# Side-chain replacements in a minibinder against WD repeat domain 11

The target was WD repeat domain 11 from Euteleostomi.

Target sequence: MIANGKLAEGVQLLCLIDKAADACRYLQTYGEWNRAAWLAKVRLNPCESSDVLKRWAEHLCSPQVNQKSKAILVLLSLGCFYRVGEMLHSMRQFDRAALFIEACLKYGVMESLTFVAHKLIEAAFLDYARLLRTLGLREGAALWASRAGTAGEALMEELQREERLDYIF

Starting minibinder sequence: MTPEELVRRVQRYADADRIIEEIEALIYDGVPDNAGEPRPLTEDEADDALFQIADILIEAARR

All structures and binding effects described here were predicted by computation, and none was measured.

## Helix 3 and the target surface around Arg96

Round 1 combined D47N and F51Y and scored about level with the starting design, which remained the parent. Binder Asp47 had hydrogen-bonded to target Ser69, whereas Asn47 only grazed Ser69 and Gln93. Tyr51 lay against target Arg96 as Phe51 had, suggesting that either aromatic ring could serve there.

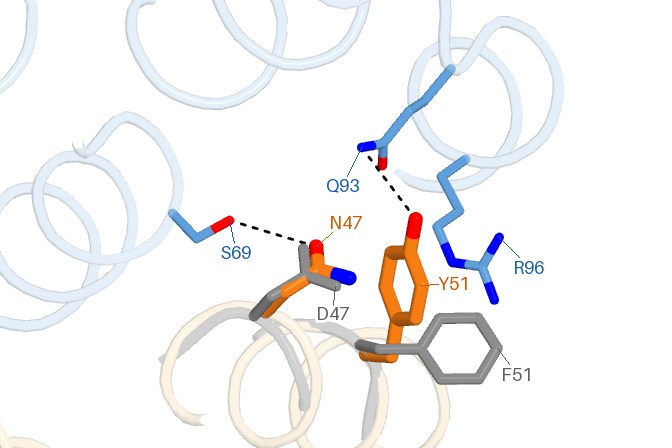
D47N and F51Y, with old side chains in gray, new ones in orange, and target Ser69, Gln93 and Arg96 in blue. Dashes in these pictures mark polar contacts in a single prediction; some don't hold up in repeat predictions, and the text doesn't count them.

Round 2, A54L with R62Q, outperformed the parent in silico by a large margin. Binder Ala54 had made no steady contact, but leucine reached target Leu88 and Phe100. Gln62 gave up the arginine's salt bridge to target Glu102 and only brushed Leu99 and Lys106. The added hydrophobic burial probably outweighed that loss. Both replacements were carried forward.

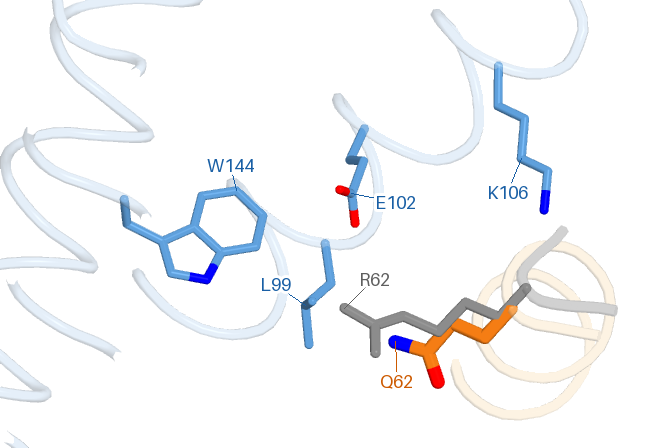
R62Q beside target Leu99, Glu102, Lys106 and Trp144.

## Helix 2 and the target's Leu73 and Trp38 patches

In round 3, I23T and D47R made the modelled interaction weaker. Binder Ile23 had spanned target Leu73, Leu76 and Ser77, while the smaller, more polar threonine kept only Leu73. Arg47 also lacked the aspartate's hydrogen bond to target Ser69. Either loss could have contributed, and the pair was dropped.

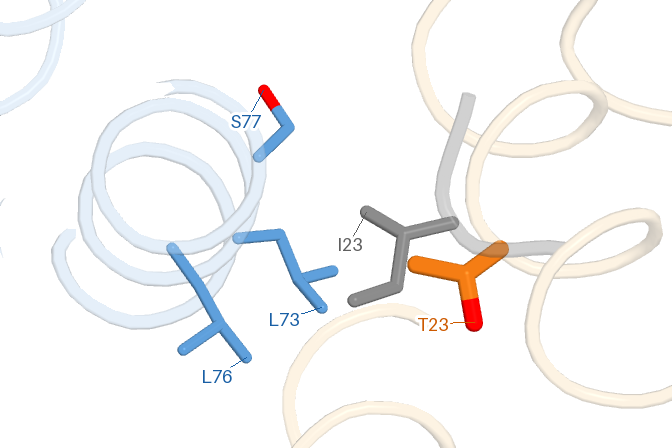
I23T with target Leu73, Leu76 and Ser77.

Round 4 introduced Y28K and R63H and scored below the parent. Binder Tyr28 had rested against target Ala37, Trp38 and Lys41, with a backbone hydrogen bond to Trp38. Lysine retained only the packing with Trp38, and its positive charge may have been unwelcome near Lys41. Binder position 63 lost its backbone hydrogen bond to target Lys106, although a new one joined binder Leu41 to target Lys70.

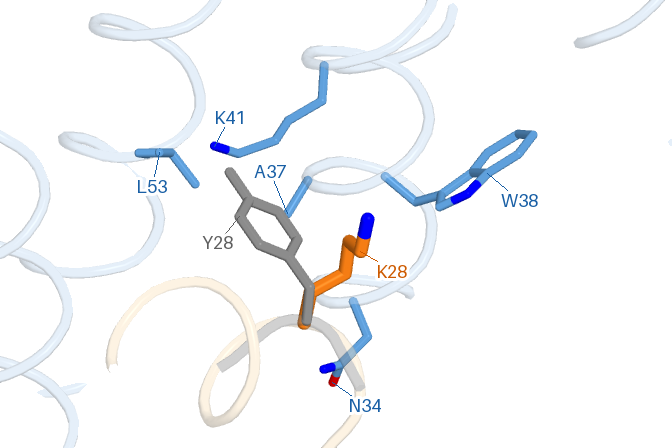
Y28K among target Asn34, Ala37, Trp38, Lys41 and Leu53.

## Helices 1 and 3 around target Phe100 and Tyr107

Round 5 paired L6F with D47R and scored above the parent. Binder Leu6 had no steady partner, whereas phenylalanine met a largely hydrophobic patch of target Phe81, Phe100, Ala103, Cys104, Tyr107 and Val109. Arg47 again gave up the hydrogen bond to target Ser69, and binder Ala60 lost its backbone hydrogen bond to target Tyr107. The new ring was the likelier source of the gain, and both replacements entered the parent.

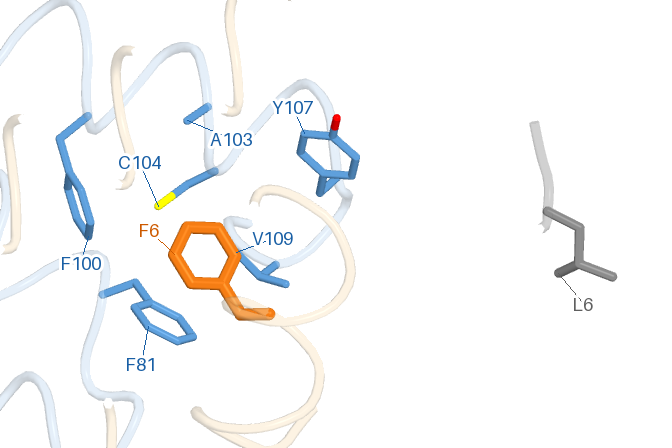
L6F, with the old binder laid onto the new pose, beside target Phe81, Phe100, Ala103, Cys104, Tyr107 and Val109.

With F51L and I53V, the round 6 design was expected to be a much weaker binder. In this parent, Phe51 contacted target Gln93 and Arg96, but leucine kept only Arg96. Binder Ile53 had skimmed target Leu73 and Leu76, and valine skimmed only Leu76. Binder Phe6 lost target Cys104, while Ala60 regained its bond to target Tyr107. These modest changes did not fully explain so large a drop.

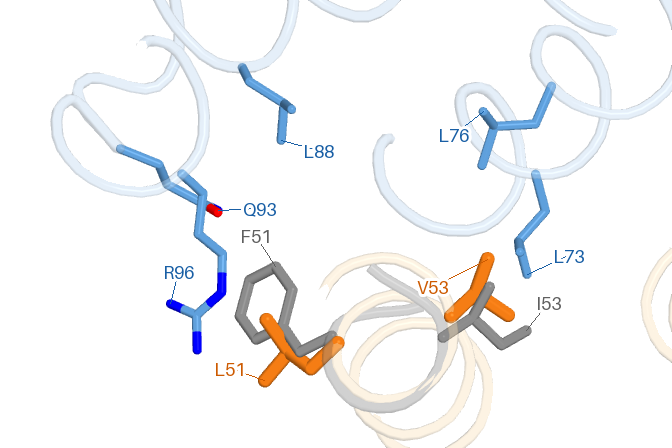
F51L and I53V with target Leu73, Leu76, Leu88, Gln93 and Arg96.

Round 7, R47S with R63I, left the modelled interaction essentially unchanged, so the parent stayed. Binder Ser47, like arginine, hardly reached target Ser69. Ile63 exchanged a backbone hydrogen bond to target Lys106 for packing against Leu99, Glu102, Ala103 and Trp144. Elsewhere, binder Tyr28 gained a backbone hydrogen bond to target Trp38, and binder Ile23 lost target Leu73. The gains and losses may have cancelled.

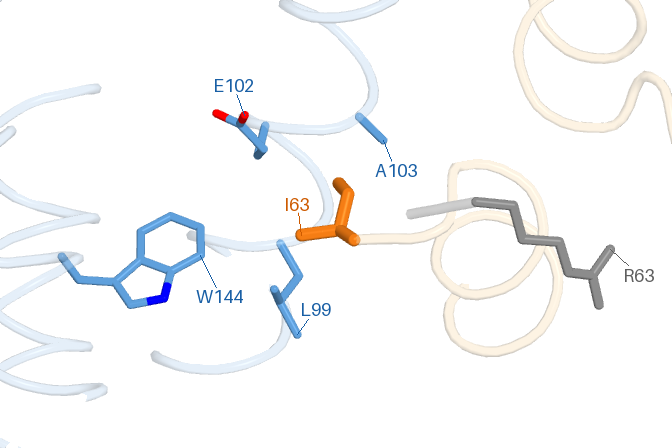
R63I, with the old binder laid onto the new pose, near target Leu99, Glu102, Ala103 and Trp144.

R47L and A61I, in round 8, underperformed heavily in silico. Binder Leu47 settled against target Ser69. Ala61 had touched target Ala103 and formed a backbone hydrogen bond to Lys106; isoleucine contacted Ala103 and Tyr107 but lost the bond. A bulky, β-branched residue may have fitted poorly at this closely apposed helix end, though its effect was not isolated.

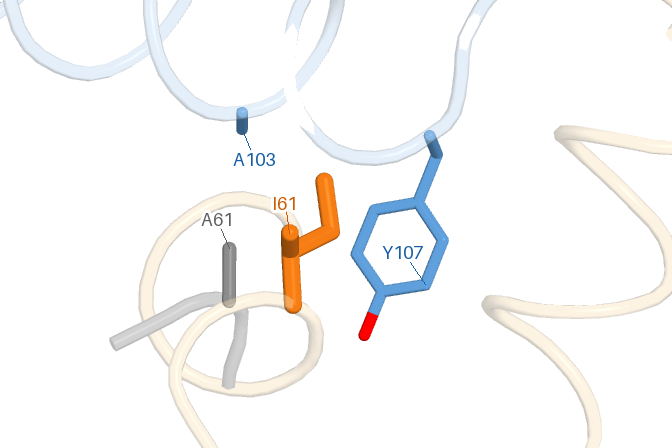
A61I next to target Ala103 and Tyr107.

Round 9 combined F6L with I58Y and scored about the same as the parent, which was retained. Binder Leu6 lost the whole patch that phenylalanine had covered, and Tyr58 kept target Leu99 but not Arg96. Among other shifts, binder Arg12 reached target Tyr107 and binder Leu54 reached target Arg96. Phe6 thus appeared dispensable in this combination, perhaps because other contacts compensated.

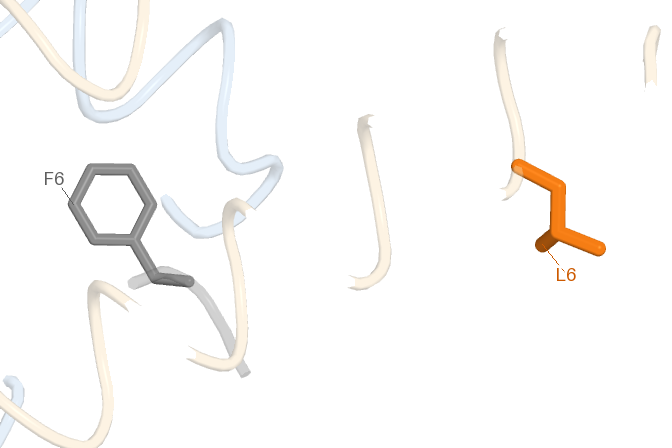
F6L, with the old binder laid onto the new pose and no target residue close enough to be drawn.

In round 10, F6L came with L54A, and the design scored far below the parent. It could not be placed on the target with confidence, so its contacts were unknown. The replacements removed the ring at binder position 6 and the leucine that had met target Leu88 and Phe100. Since F6L was tolerated in round 9, the loss of Leu54 was the stronger suspect, alone or together with that of Phe6.

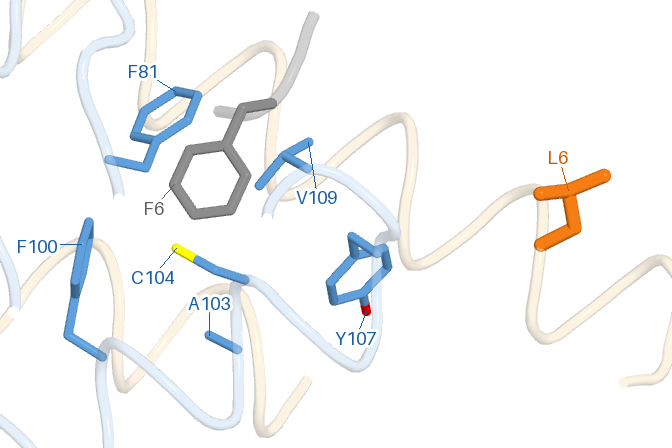
F6L, with the variant laid onto the parent's pose, beside target Phe81, Phe100, Ala103, Cys104, Tyr107 and Val109.

## The target surface from Ser69 to Phe100

Round 11, R9Q with L50V, performed on a par with the parent in silico and was not kept. Binder Gln9 lay against target Tyr107 as arginine had. Val50 preserved the leucine's contacts with target Ser69, Ile72 and Leu73, although binder Ile23 lost Leu73. A shorter hydrophobic side chain seemed sufficient at position 50.

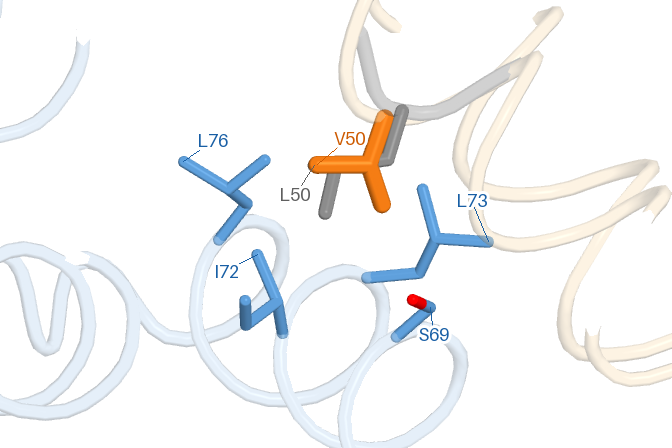
L50V with target Ser69, Ile72, Leu73 and Leu76.

After L41I and R47Y in round 12, the modelled interaction held steady and the parent again stood. In the binder's loop, Leu41 had grazed target Leu73, while isoleucine leaned on target Lys70. Tyr47 made only glancing contact with target Ser69 and Gln93. Both positions appeared peripheral, and added contacts from binder Tyr28 to target Leu53 and from binder Phe51 to target Leu88 brought no evident benefit.

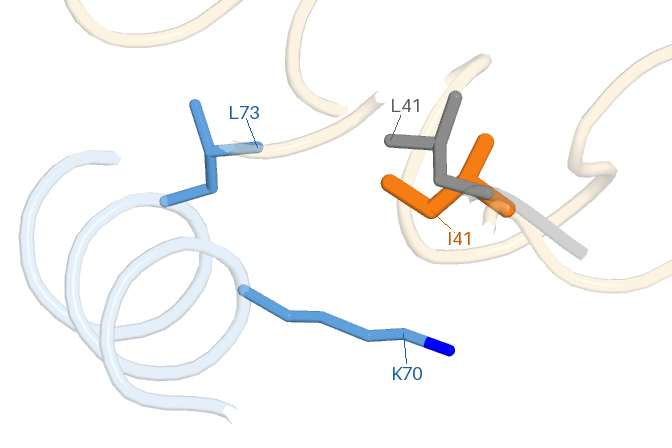
L41I near target Lys70 and Leu73.

Round 13 introduced L54E and A61G, and the modelled interaction became far weaker. Binder Glu54 formed a salt bridge with target Arg96 in place of the leucine's packing with Leu88 and Phe100. Gly61 lost target Ala103 and the backbone hydrogen bond to Lys106, and the whole pose shifted. A salt bridge was probably a poor exchange for hydrophobic burial, and glycine may also have loosened the helix.

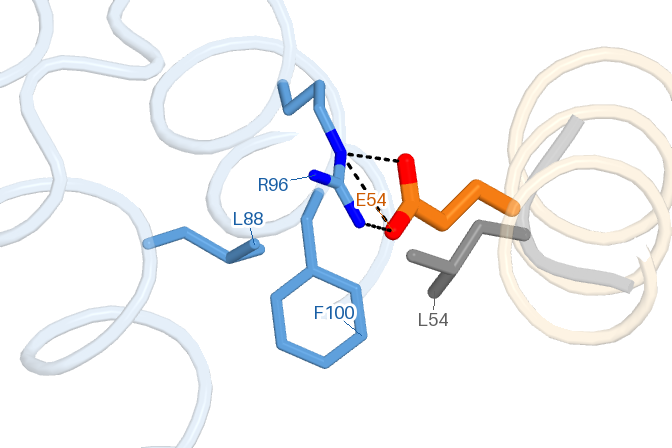
L54E with target Leu88, Arg96 and Phe100.

## Helix 2 and the tip of helix 3

Round 14, A16P with I23T, gave a design expected to be a stronger binder. Binder Ala16 had no steady contact, but proline fitted against target Phe81, Tyr107 and Val109. Thr23 kept target Leu73 and Leu76 and added Ser77. Binder Ala14 gained a backbone hydrogen bond to target Tyr107, and binder Ile19 and Ile20 reached target Leu76 and Gly79, respectively, while helix 1 gave up some contacts.

Proline is often well accommodated at the start of a helix, and here it may have helped seat helix 2. Because I23T had been part of a losing pair in round 3, its value probably depended on context. Both replacements were carried forward.

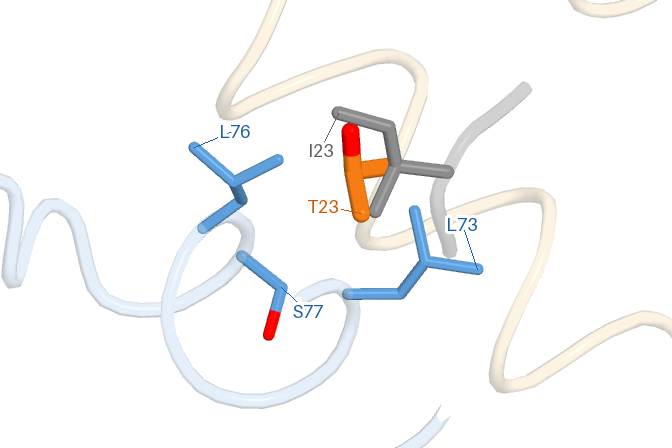
I23T beside target Leu73, Leu76 and Ser77.

Y28F and A61P underperformed the new parent in silico in round 15. Binder Phe28 kept the tyrosine's partners and added target Leu53 and a backbone hydrogen bond to Trp38. Pro61 only brushed target Tyr107, where alanine had nestled against both Ala103 and Tyr107, and binder Ile58 lost target Phe100. Proline late in a helix disrupts backbone hydrogen bonding, which made it the likelier cause.

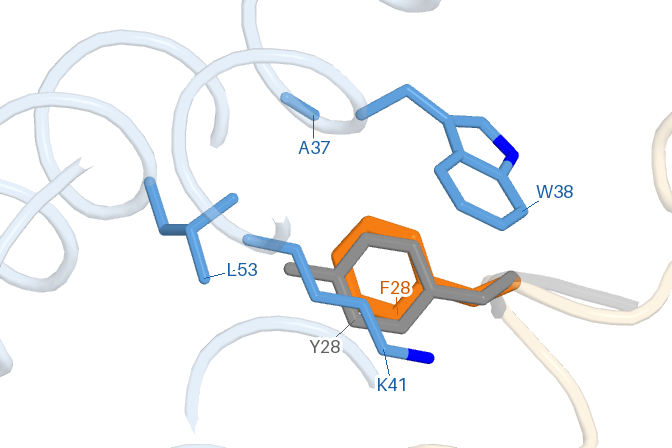
Y28F among target Ala37, Trp38, Lys41 and Leu53.

Round 16 combined T23I and A61G and scored far below the parent. Binder Ile23 kept target Leu73 and Leu76 but lost Ser77. Gly61 made a backbone hydrogen bond to target Lys106 but lacked the alanine's packing with Ala103 and Tyr107. Binder Pro16 also lost target Phe81 and Tyr107, and Ala14 lost its hydrogen bond, suggesting that one or both replacements unseated the start of helix 2.

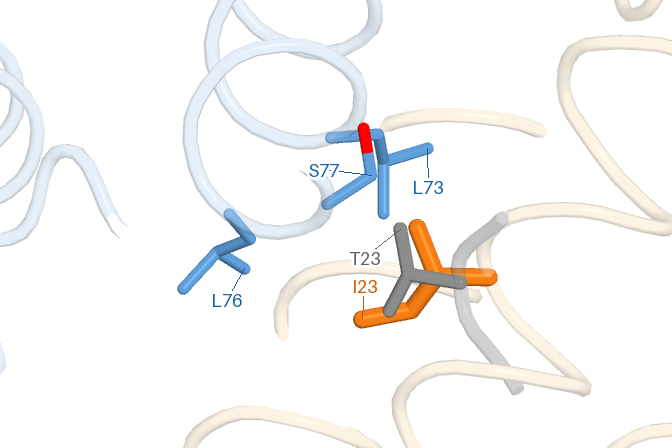
T23I with target Leu73, Leu76 and Ser77.

In round 17, A60L and A61R made the modelled interaction much weaker. Binder Leu60, like alanine, scarcely met target Tyr107. Arg61 gained a salt bridge to target Glu102 and a backbone hydrogen bond to Lys106, but left Ala103 and Tyr107. Binder Ala14, Ile19 and Ile58 lost their respective contacts with target Tyr107, Leu76 and Phe100. The new polar bonds apparently could not make up for the close fit.

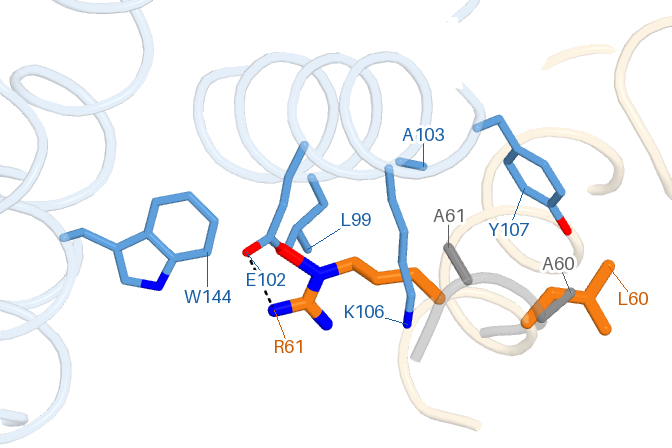
A61R and A60L near target Leu99, Glu102, Ala103, Lys106, Tyr107 and Trp144.

Round 18, P3K with P16A, greatly underperformed the parent in silico. Neither residue at binder position 3 made steady contact. Ala16 lost the proline's contacts with target Phe81, Tyr107 and Val109, while binder Ile19 lost target Leu76 and binder Leu57 lost target Tyr107. This supported a role for Pro16, although an indirect effect of P3K could not be excluded.

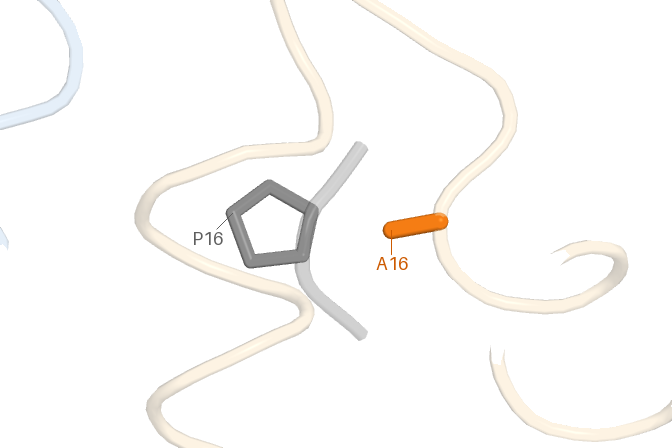
P16A, with the old binder laid onto the new pose and no target residue near enough to be drawn.

## The whole interface

The best design came from round 14. It carried L6F, A16P, I23T, D47R, A54L and R62Q, scored far above the starting design, and had a confidently predicted interface.

Final sequence: MTPEEFVRRVQRYADPDRIIEETEALIYDGVPDNAGEPRPLTEDEARDALFQILDILIEAAQR

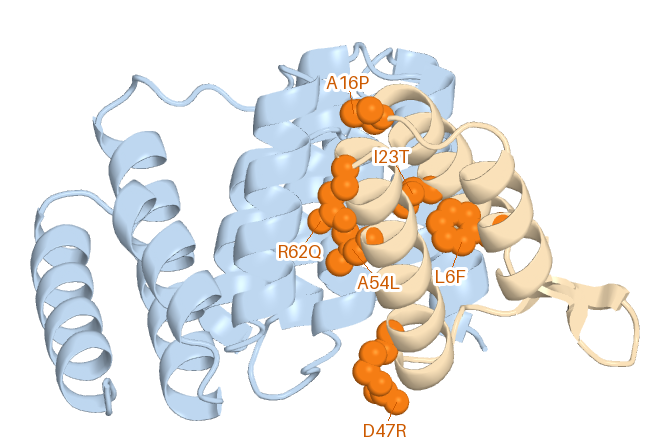
The final complex, with the target in pale blue, the binder in pale orange, and side chains that differ from the start as orange spheres.

The predictions favored close hydrophobic packing from binder helices 2 and 3, although every replacement came in a pair, so single-position preferences remained inferences. The best-supported choices were leucine at position 54 against target Leu88 and Phe100, proline at 16 against target Phe81, Tyr107 and Val109, and alanine at 61 against target Ala103 and Tyr107. Every variant with isoleucine, glycine, proline or arginine at 61 scored below its parent, consistent with a need for a small, helix-forming side chain.

The models also favored aromatic rings at binder position 28, by target Trp38, and at 51, by target Arg96. Thr23 suited the target's Leu73, Leu76 and Ser77 when accompanied by Pro16, and Phe6 seemed helpful but replaceable. Position 50 accepted leucine or valine, and 47 tolerated varied side chains. Binder Ile27, against target Trp56, Leu73 and Val74, and binder Glu43, hydrogen-bonded around target Ser69, also formed part of the interface but were never varied.

The predictions argued against shrinking or charging binder position 54, removing the rings at 28 or 51, giving up Pro16, and replacing Ala61. They also disfavored designs that gained a salt bridge at the cost of snug nonpolar contact.